# Side-chain swaps in a nanobody against an OmpR family response regulator

Target, a Bacteroidota DNA-binding response regulator of the OmpR family (possibly a single domain): MSKHRPDMVILDIMLPDGNGLDICNVLKRNIKTHDIPVMMMSANNHLNAVKAKCDAEDFINKPFDLNDFVNRVDKHLLN

Starting binder, a 120-residue nanobody: QVQLQESGGGLVQPGGSLRLSCTASESLDSILYIGWYRQISGKERELVARIIIGSDSIDYSDSVKGRFTITRDNTKNTVYLQMNSLKRGDTAVYYCNAIDDSGFIMFVIWGQGTQVTVSS

The two are predicted to dock like this:
């Protein structure tokens, strides 16, 4: 039985260390994790720079409505 | 990261009731969201009911509204789906799904599923 991995990862770009992009890039470069959907969360003024720097499947501005957030997550899970 | 275990599925006659359980391996305090989904044979998985844990905001799909009720028990790290007035069209594999909020990283996790069969 294979080890359980998440079905999707959601990353805030604004970590205490300052770089959620590094986590996105690690996930996308690893053969065991590159197919896990990644959504990046960012404040509005940073979103375009984030899109250029990692191969995440989706990008969402903060602040967001929680129901809208869950609906967007569902879109990536329910294909 | 959290793991989910569903239970409570089974065979029931039309008009009957079942209660499904989704038990998390960690406290519900770290979970943003738990949703119940189902996959009817030959169809895509669909949302049935969901709860946003922090606000207790609950939504039901139109097909189950008034018949299904979601509740939770924080002391057991469990969310329940009470299914009343079951119809043959409710036959499906039922899955729970969670968003585990670890602060700056959130994980989305599915359970393994539990079969509900409504048949005479």
């Amino acid at each position: 039985m294979s080890k359980h991995r998440p079905d999707m990862v959601i990353l805030d770009i604004m970590l205490p260390d300052g770089n959620g992009l590094d986590i996105c890039n690690v996930l996308k470069r690893n053969i065991k994790t590159h197919d896990i959907p990644v959504m990046m969360m960012s404040a509005n003024n940073h979103l375009n720079a984030v899109k250029a720097k990692c191969d995440a499947e989706d990008f969402i501005n903060k602040p967001f409505d929680l129901n809208d957030f869950v609906n967007r997550v569902d879109k990536h899970l329910l294909n | 990261q959290v793991q989910l275990q569903e239970s409570g599925g089974g065979l029931v006659q039309p008009g009957g009731s079942l209660r499904l359980s989704c038990t998390a391996s960690e406290s519900l305090d770290s979970i943003l969201y738990i949703g119940w989904y189902r996959q009817i044979s030959g169809k895509e998985r669909e949302l049935v009911a969901r709860i946003i844990i922090g606000s207790d905001s609950i939504d039901y799909s139109d097909s189950v509204k008034g018949r299904f009720t979601i509740t939770r028990d924080n002391t057991k790290n469990t969310v329940y789906l009470q299914m009343n007035s079951l119809k043959r069209g409710d036959t499906a594999v039922y899955y729970c799904n969670a968003i585990d909020d670890s602060g700056f990283i959130m994980f989305v996790i599915w359970g393994q599923g539990t079969q509900v069969t409504v048949s005479s």

The site comprised a target strand from Asp7 to Asp12, its flanking loops, the strand residue Met41 and a helical face from Leu66 to Leu78. The nanobody's CDR3 loop paired with the strand through backbone hydrogen bonds, while CDR1, CDR2 and part of the framework met the helix. Numbering is sequential along each chain rather than by an antibody scheme.

All structures and binding effects here are a prediction model's presumably reasonable estimates, and none was measured. Each mutant was made from, and compared with, the best design so far, called the incumbent. Swapped residues always belong to the nanobody.

## Ser30 to Arg and Gly54 to Glu

Neither Ser30 in CDR1 nor Gly54 in CDR2 touched the target consistently. The mutant was expected to be a stronger binder than the starting design and became the incumbent. The new side chains also lacked steady contacts, so the interface offered no explanation, and neither swap could be credited alone.

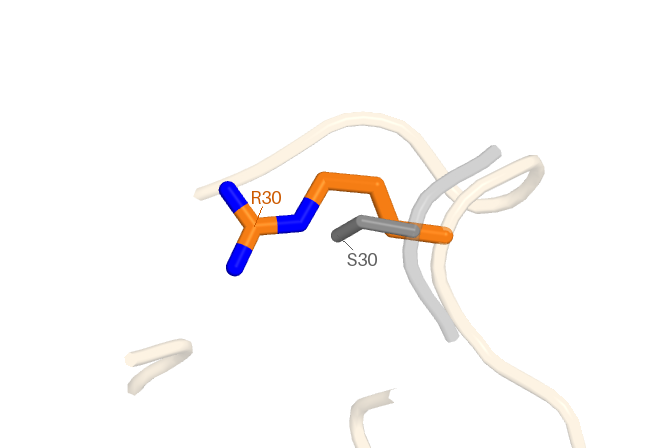
Ser30 to Arg, with the old side chain gray and the new one orange; target residues, blue in close-ups, are too distant to appear here. Each close-up shows one of several predicted models, with close polar atoms joined by dashes; the description keeps to bonds found in a majority of the models.

## Ile52 to Asn, Phe104 to Met and Ile105 to Leu

Ile52 in CDR2 rested on target Leu66 and Asn67. In CDR3, Phe104 covered target Leu15 and Pro16, and Ile105 lay against target Leu11. A much weaker binder was predicted, and the swaps were dropped. The mutant could not be placed reliably on the target. A polar group beside target Leu66 or the loss of the ring at 104 may have been responsible.

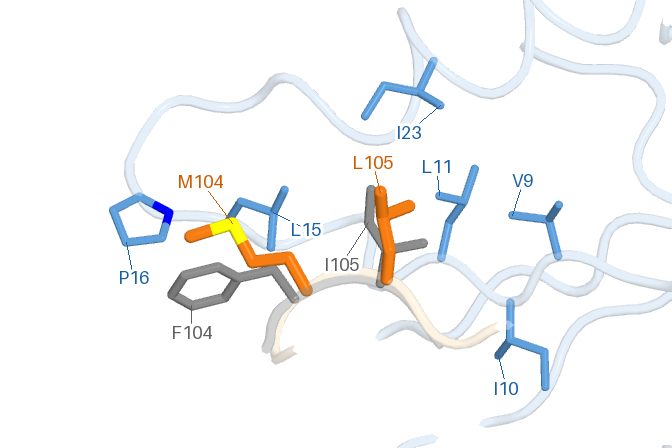
Phe104 to Met and Ile105 to Leu, with target residues including Leu11, Leu15 and Pro16.

## Tyr33 to Pro, Ile105 to Trp and Phe107 to Tyr

Tyr33 touched target Val70, Ile105 met target Leu11, and Phe107 lay on target Pro6 and Val9. This mutant was expected to bind more weakly and was set aside. Pro33 and Tyr107 kept the old partners, Trp105 added target Val9 and Ile23, and the nanobody's Ile99 reached target Phe69. The extra contacts did not account for the decline, although proline may have strained the nanobody's backbone.

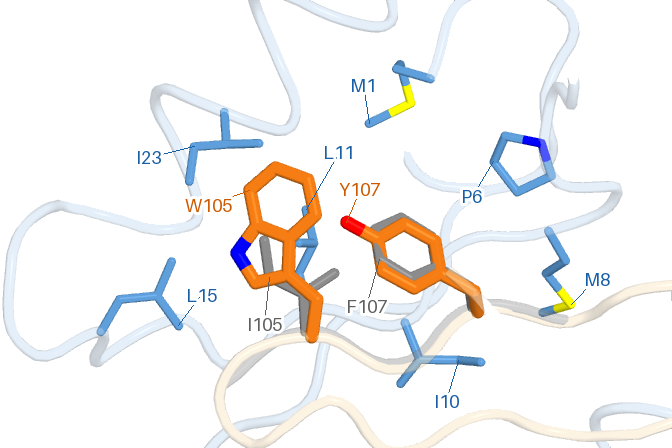
Ile105 to Trp and Phe107 to Tyr, with target residues including Pro6, Leu11 and Ile23.

## Arg50 to Ser and Ile52 to Tyr

In the incumbent, Arg50 hydrogen-bonded to target Asn71, and Ile52 sat against target Leu66 and Asn67. Predicted binding was essentially unchanged, so the incumbent stayed. Ser50 had no lasting contact, whereas Tyr52 covered target Leu66 and Val70 and hydrogen-bonded to Asn67. The nanobody's Ile99 and Trp110 also picked up target Phe69 and Leu78, respectively. Gains from the ring may have offset the loss of arginine.

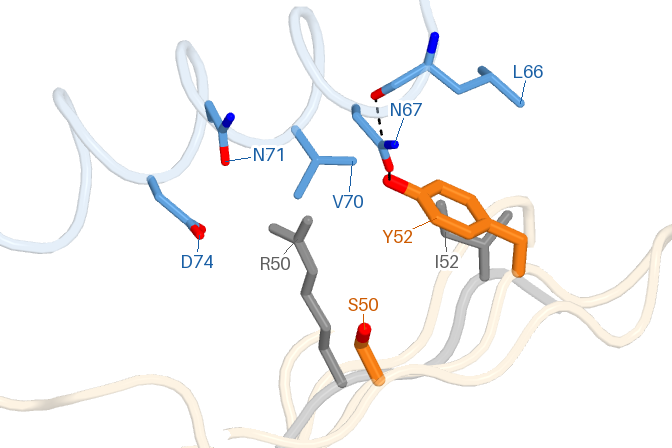
Arg50 to Ser and Ile52 to Tyr beside target Leu66, Asn67, Val70, Asn71 and Asp74.

## Ile109 to Lys

Ile109, near the end of CDR3, leaned on target Pro6. With lysine there, the nanobody was expected to be a weaker binder, and isoleucine was retained. Lys109 left the proline and hydrogen-bonded to the backbone of target Arg5, while the nanobody's Trp110 gained target Leu78. A hydrogen bond in competition with water was probably poor compensation for nonpolar packing.

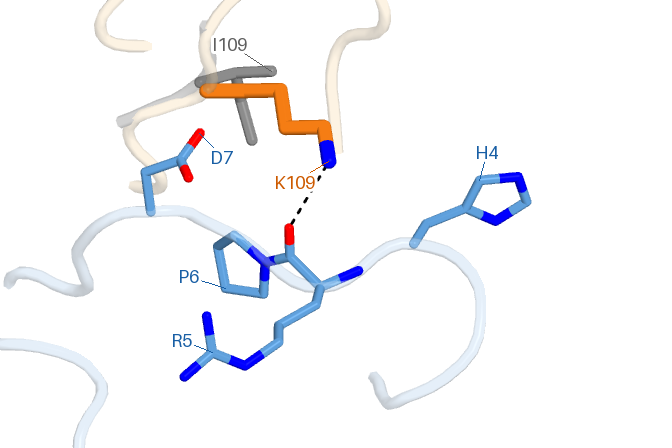
Ile109 to Lys beside target His4, Arg5, Pro6 and Asp7.

## Asn97 to Phe

Asn97, at the base of CDR3, only grazed target Leu77. The swap gave a far weaker predicted binder and was discarded. No dependable binding arrangement emerged. The light original contact need not have meant spare room, and the ring may have crowded the interface or displaced the loop.

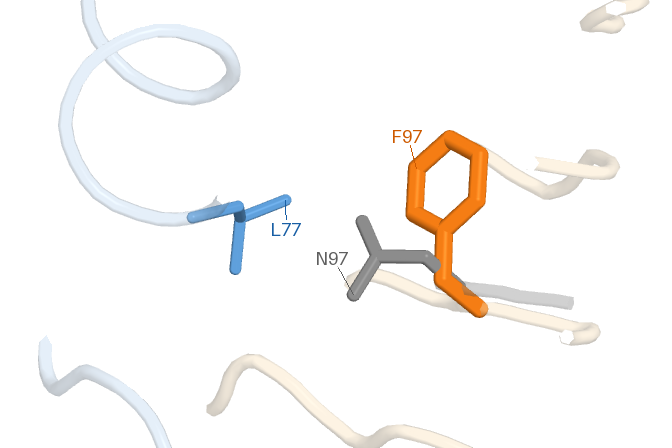
Asn97 to Phe beside target Leu77.

## Ile52 to Phe

Ile52 still contacted target Leu66 and Asn67. The phenylalanine mutant was expected to be a stronger binder and replaced the incumbent. Phe52 spanned target Leu66 and Val70, and the nanobody's Ile99 and Trp110 gained target Phe69 and Leu78, respectively, although Arg50 lost its hydrogen bond to target Asn71. A broad nonpolar ring probably suited these aliphatic side chains on adjacent helical turns. Tyrosine had made the same packing contacts, but in a mutant lacking Arg50.

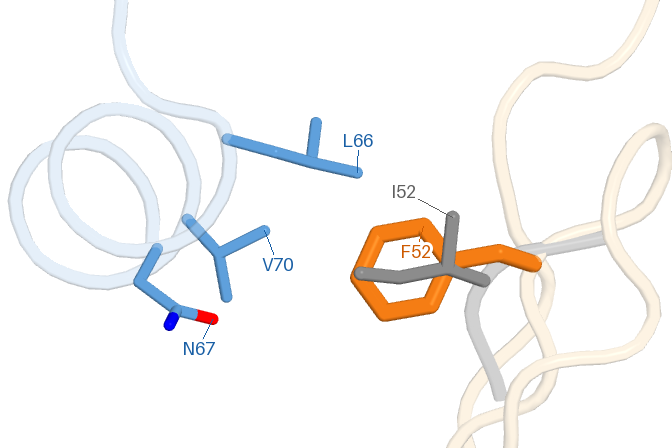
Ile52 to Phe beside target Leu66, Asn67 and Val70.

## Asp29 to Ser, Tyr33 to Val and Ser102 to Arg

Asp29 and Ser102 had no steady target partners, while Tyr33 rested on target Val70. Expected binding strengthened, and all three swaps were carried forward. Ser29 and Arg102 made no consistent contact, and Val33 merely brushed target Val70. Elsewhere, the nanobody's Leu32 gained packing against target Leu66, and Ile105 against target Val9. A smaller residue at 33 may have let the surfaces settle together, or the added net positive charge may have suited the site's aspartates; the effects were not separated.

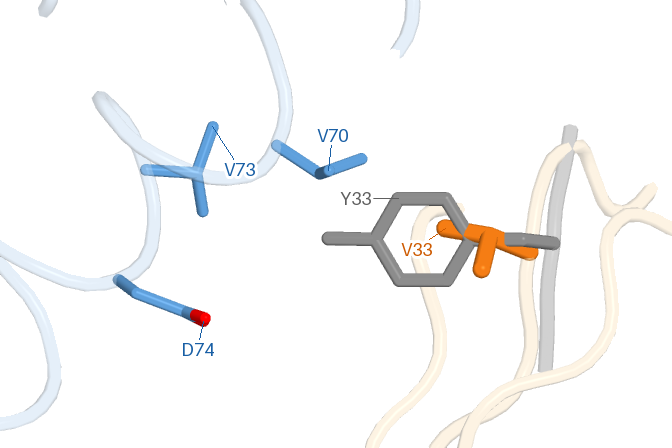
Tyr33 to Val beside target Val70, Val73 and Asp74.

## Arg30 to Ser and Phe104 to Tyr

Arg30 had no steady partner. Phe104 formed a backbone hydrogen bond with target Asp12 and lay against Asp12, Leu15 and Pro16. The mutant was expected to bind about as well as the incumbent and was not adopted. Ser30 likewise stayed clear of the target. Tyr104 preserved the ring's contacts and added target Met14, and the nanobody's Arg50 regained its bond to target Asn71. The target loop seemed to accept either ring, and Arg30 appeared dispensable in this combination.

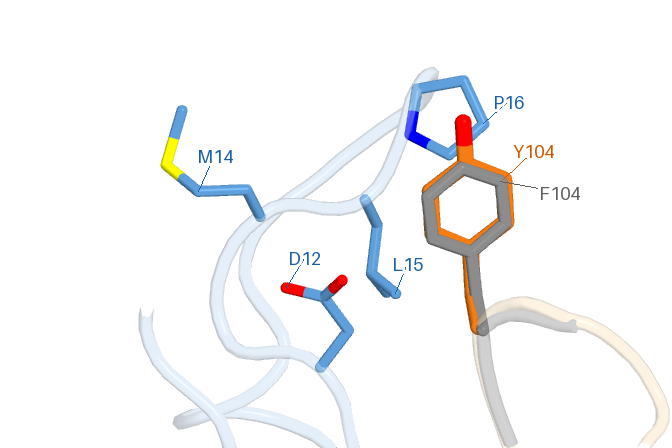
Phe104 to Tyr beside target Asp12, Met14, Leu15 and Pro16.

## Arg50 to Tyr and Phe104 to Met

Arg50 now lay across target Val70 and formed a salt bridge with Asp74, while Phe104 covered the target loop at Asp12, Leu15 and Pro16. The prediction was for a much weaker binder, so the incumbent stood. The complex had no well-defined geometry. Tyrosine could not supply the charge pair, and flexible methionine lacked a flat face for the loop; either loss might have mattered.

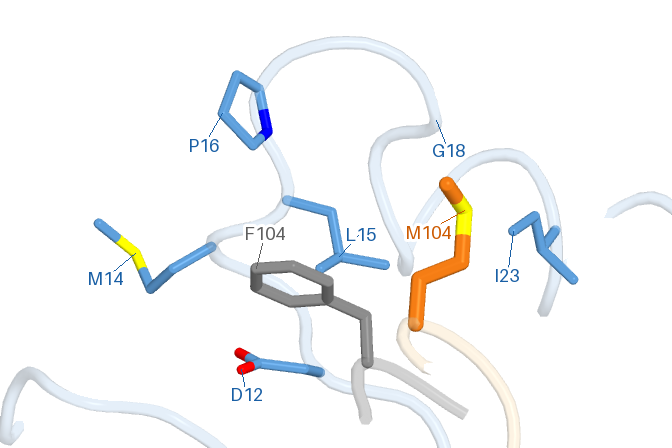
Phe104 to Met, with target residues including Asp12, Met14, Leu15 and Pro16.

## Phe107 to Ile

Phe107 contacted target Pro6. Replacing it made little difference to expected binding, and phenylalanine stayed. Ile107 touched both Pro6 and Val9 of the target, while the nanobody's Ile105 lost Val9. This patch apparently did not require a ring, and one nonpolar contact had been traded for another.

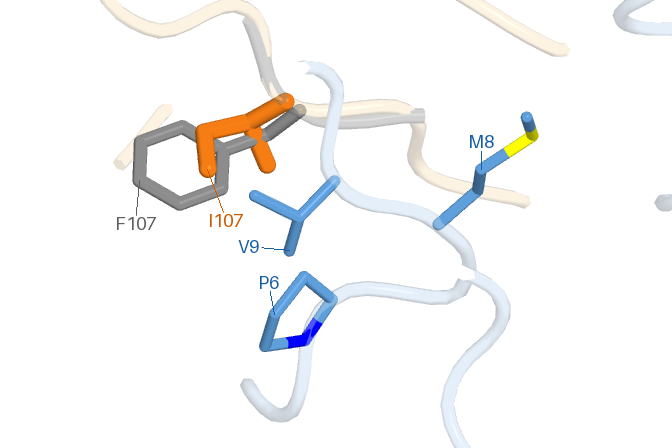
Phe107 to Ile beside target Pro6, Met8 and Val9.

## Arg50 to Val, Asn97 to Gly and Met106 to Phe

Arg50 engaged target Val70 and Asp74, and Asn97 lightly touched target Leu77. Met106 paired its backbone with target Ile10 and nestled among Ile10, Met41 and Phe69. The mutant was expected to be a far weaker binder and was abandoned. Its position on the target was uncertain. Removing the salt bridge, loosening the base of CDR3 and putting a rigid ring into the methionine pocket were all plausible causes.

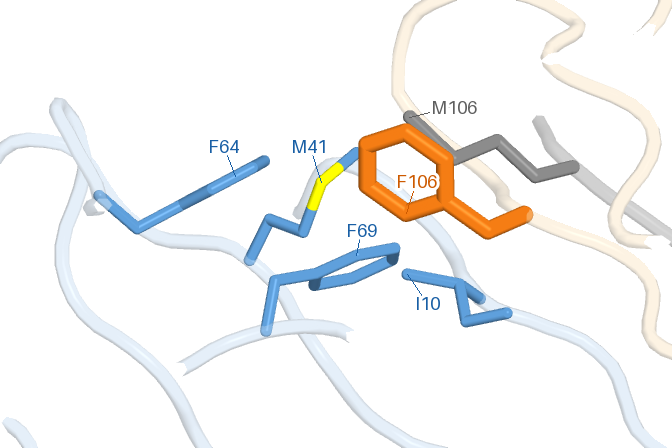
Met106 to Phe, overlaid on the earlier design's pose, with target Ile10, Met41, Phe64 and Phe69.

## Arg50 to Tyr and Phe104 to Leu

The swaps replaced Arg50, the partner of target Val70 and Asp74, and Phe104, which faced target Asp12, Leu15 and Pro16. Expected binding was much weaker, and neither was kept. No reliable complex was obtained. Leucine thus did not rescue the combination with Tyr50 that had included methionine, but the shared tyrosine prevented blaming position 104 alone.

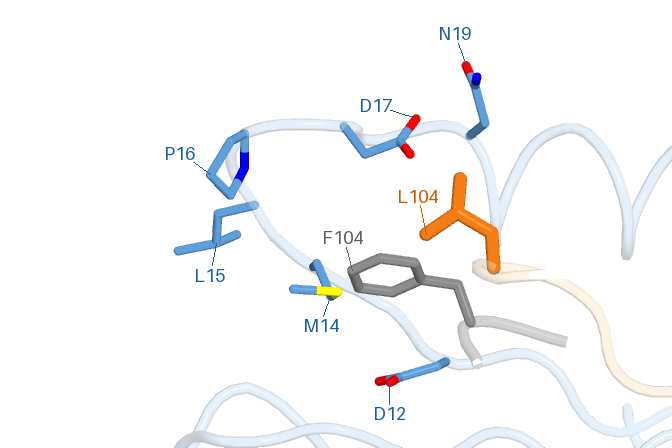
Phe104 to Leu, with target residues including Asp12, Met14, Leu15 and Pro16.

## Met106 to Gln

Met106 filled the space among target Ile10, Met41 and Phe69. This single swap produced a far weaker predicted binder and was rejected. Gln106 kept the backbone bond and packing with target Ile10 but lost Met41 and Phe69. Although glutamine is similar in length, its amide was probably costly to bury in a nonpolar pocket. Backbone pairing alone did not seem sufficient.

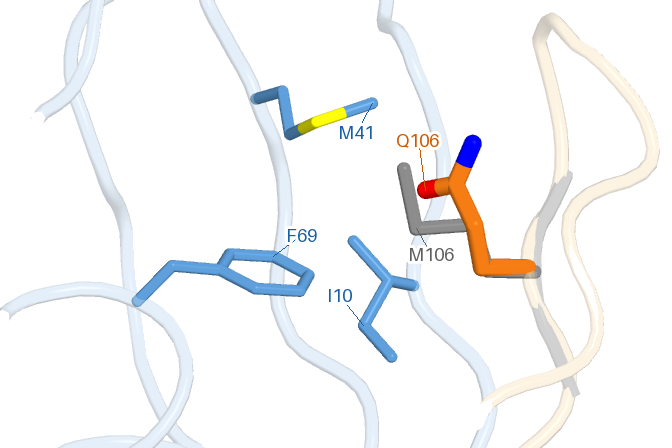
Met106 to Gln beside target Ile10, Met41 and Phe69.

## Val33 to Leu and Ile99 to Val

Val33 skimmed target Val70, and Ile99 sat against target Phe69 and Val73. The mutant was expected to be a comparable binder, leaving the incumbent in place. Leu33 made only glancing contact with target Phe69 and Val70, Val99 kept Phe69 but lost Val73, and the nanobody's Leu32 came off target Leu66. Modest aliphatic changes here seemed tolerable, though the two might have offset each other.

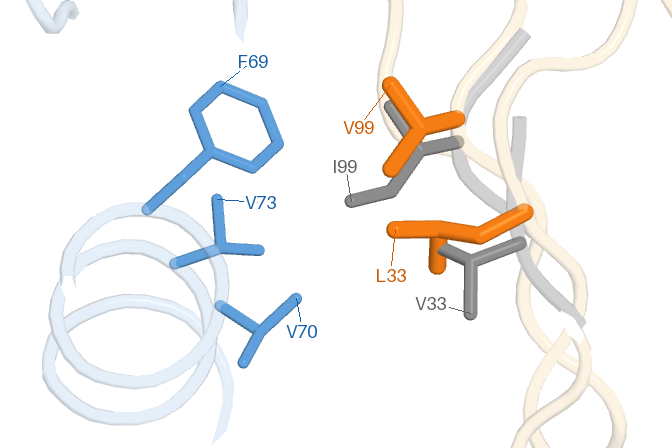
Val33 to Leu and Ile99 to Val beside target Phe69, Val70 and Val73.

## Val108 to Trp

Val108 made backbone hydrogen bonds with target Asp7 and Met8, and its side chain fitted among Met8, Val73 and Leu77. Tryptophan was predicted to make the nanobody a much weaker binder and was not retained. The mutant found no convincing placement. The indole was probably too large for the space between the target's strand and helix.

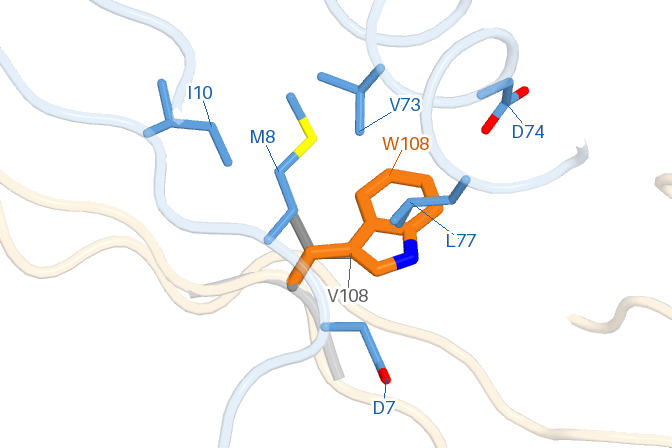
Val108 to Trp, with target residues including Asp7, Met8, Val73 and Leu77.

## Ile105 to Met

Ile105 lay over target Val9 and Leu11. Expected binding hardly moved, and the incumbent remained. Met105 kept target Leu11 and gave up Val9, suggesting that the Val9 contact mattered little while a nonpolar side chain covered the leucine.

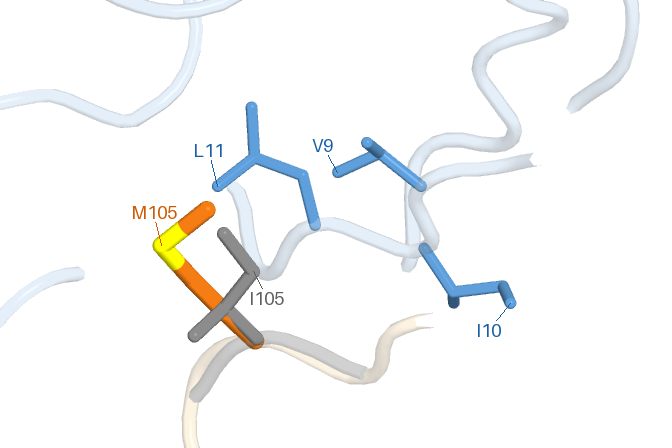
Ile105 to Met beside target Val9, Ile10 and Leu11.

## Phe52 to Val, Phe104 to Ile and Val108 to Leu

Phe52 covered target Leu66 and Val70, Phe104 covered target Asp12, Leu15 and Pro16, and Val108 met target Met8, Val73 and Leu77. Together the swaps gave a far weaker expected binder and were dropped. The backbone bonds at 104 and 108 survived, but Val52 lost target Val70, Ile104 lost its packing, and Leu108 lost target Val73. The nanobody's Leu32 also left target Leu66 and Phe69, and Ile99 left target Val73. The widespread loss of nonpolar fit probably explained the decline, although no swap was isolated.

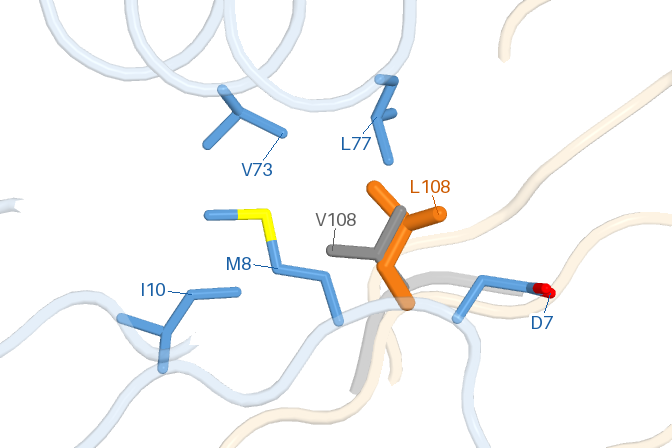
Val108 to Leu beside target Asp7, Met8, Ile10, Val73 and Leu77.

## The resulting design

The best design carried Ser29, Arg30, Val33, Phe52, Glu54 and Arg102. Its interface was modelled with confidence, and it was expected to be a much stronger binder than the starting nanobody.

Final binder: QVQLQESGGGLVQPGGSLRLSCTASESLSRILVIGWYRQISGKERELVARIFIESDSIDYSDSVKGRFTITRDNTKNTVYLQMNSLKRGDTAVYYCNAIDDRGFIMFVIWGQGTQVTVSS

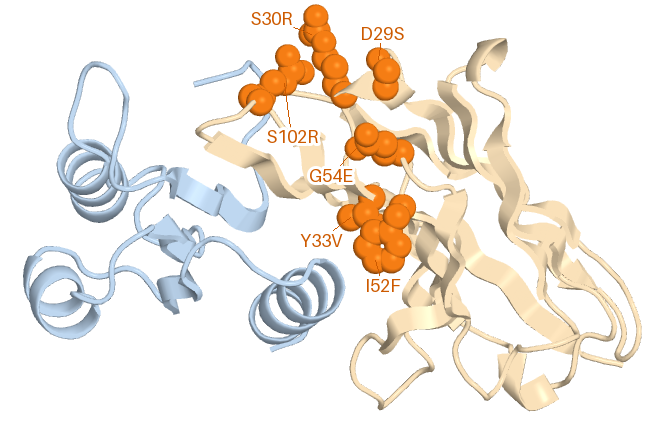
The whole final complex, with the target pale blue, the binder pale orange and side chains that differ from the start as orange spheres.

## What the predictions favored at this site

The predictions favored a CDR3 that paired its backbone with the target strand at nanobody positions 104, 106 and 108 and backed that pairing with well-fitting nonpolar side chains. Methionine at 106 suited the pocket of target Ile10, Met41 and Phe69, and compact valine at 108 suited the gap among target Met8, Val73 and Leu77. Phenylalanine or tyrosine at 104 covered target Leu15 and Pro16. Every mutant without a ring there was predicted to bind far more weakly, though each carried other swaps.

On the target helix, the predictions favored phenylalanine at nanobody position 52, over Leu66 and Val70. The nanobody's Leu32 and Ile99 added nonpolar packing, Tyr37 and Trp110 contributed from the framework, and Arg50 paired with target Asp74, although the need for arginine was never tested alone. Positions 105 and 107 accepted methionine and isoleucine, respectively.

The clearest things to avoid were a polar amide at 106, bulky rings at 97 or 108, and lysine in place of the isoleucine at 109 that covered target Pro6.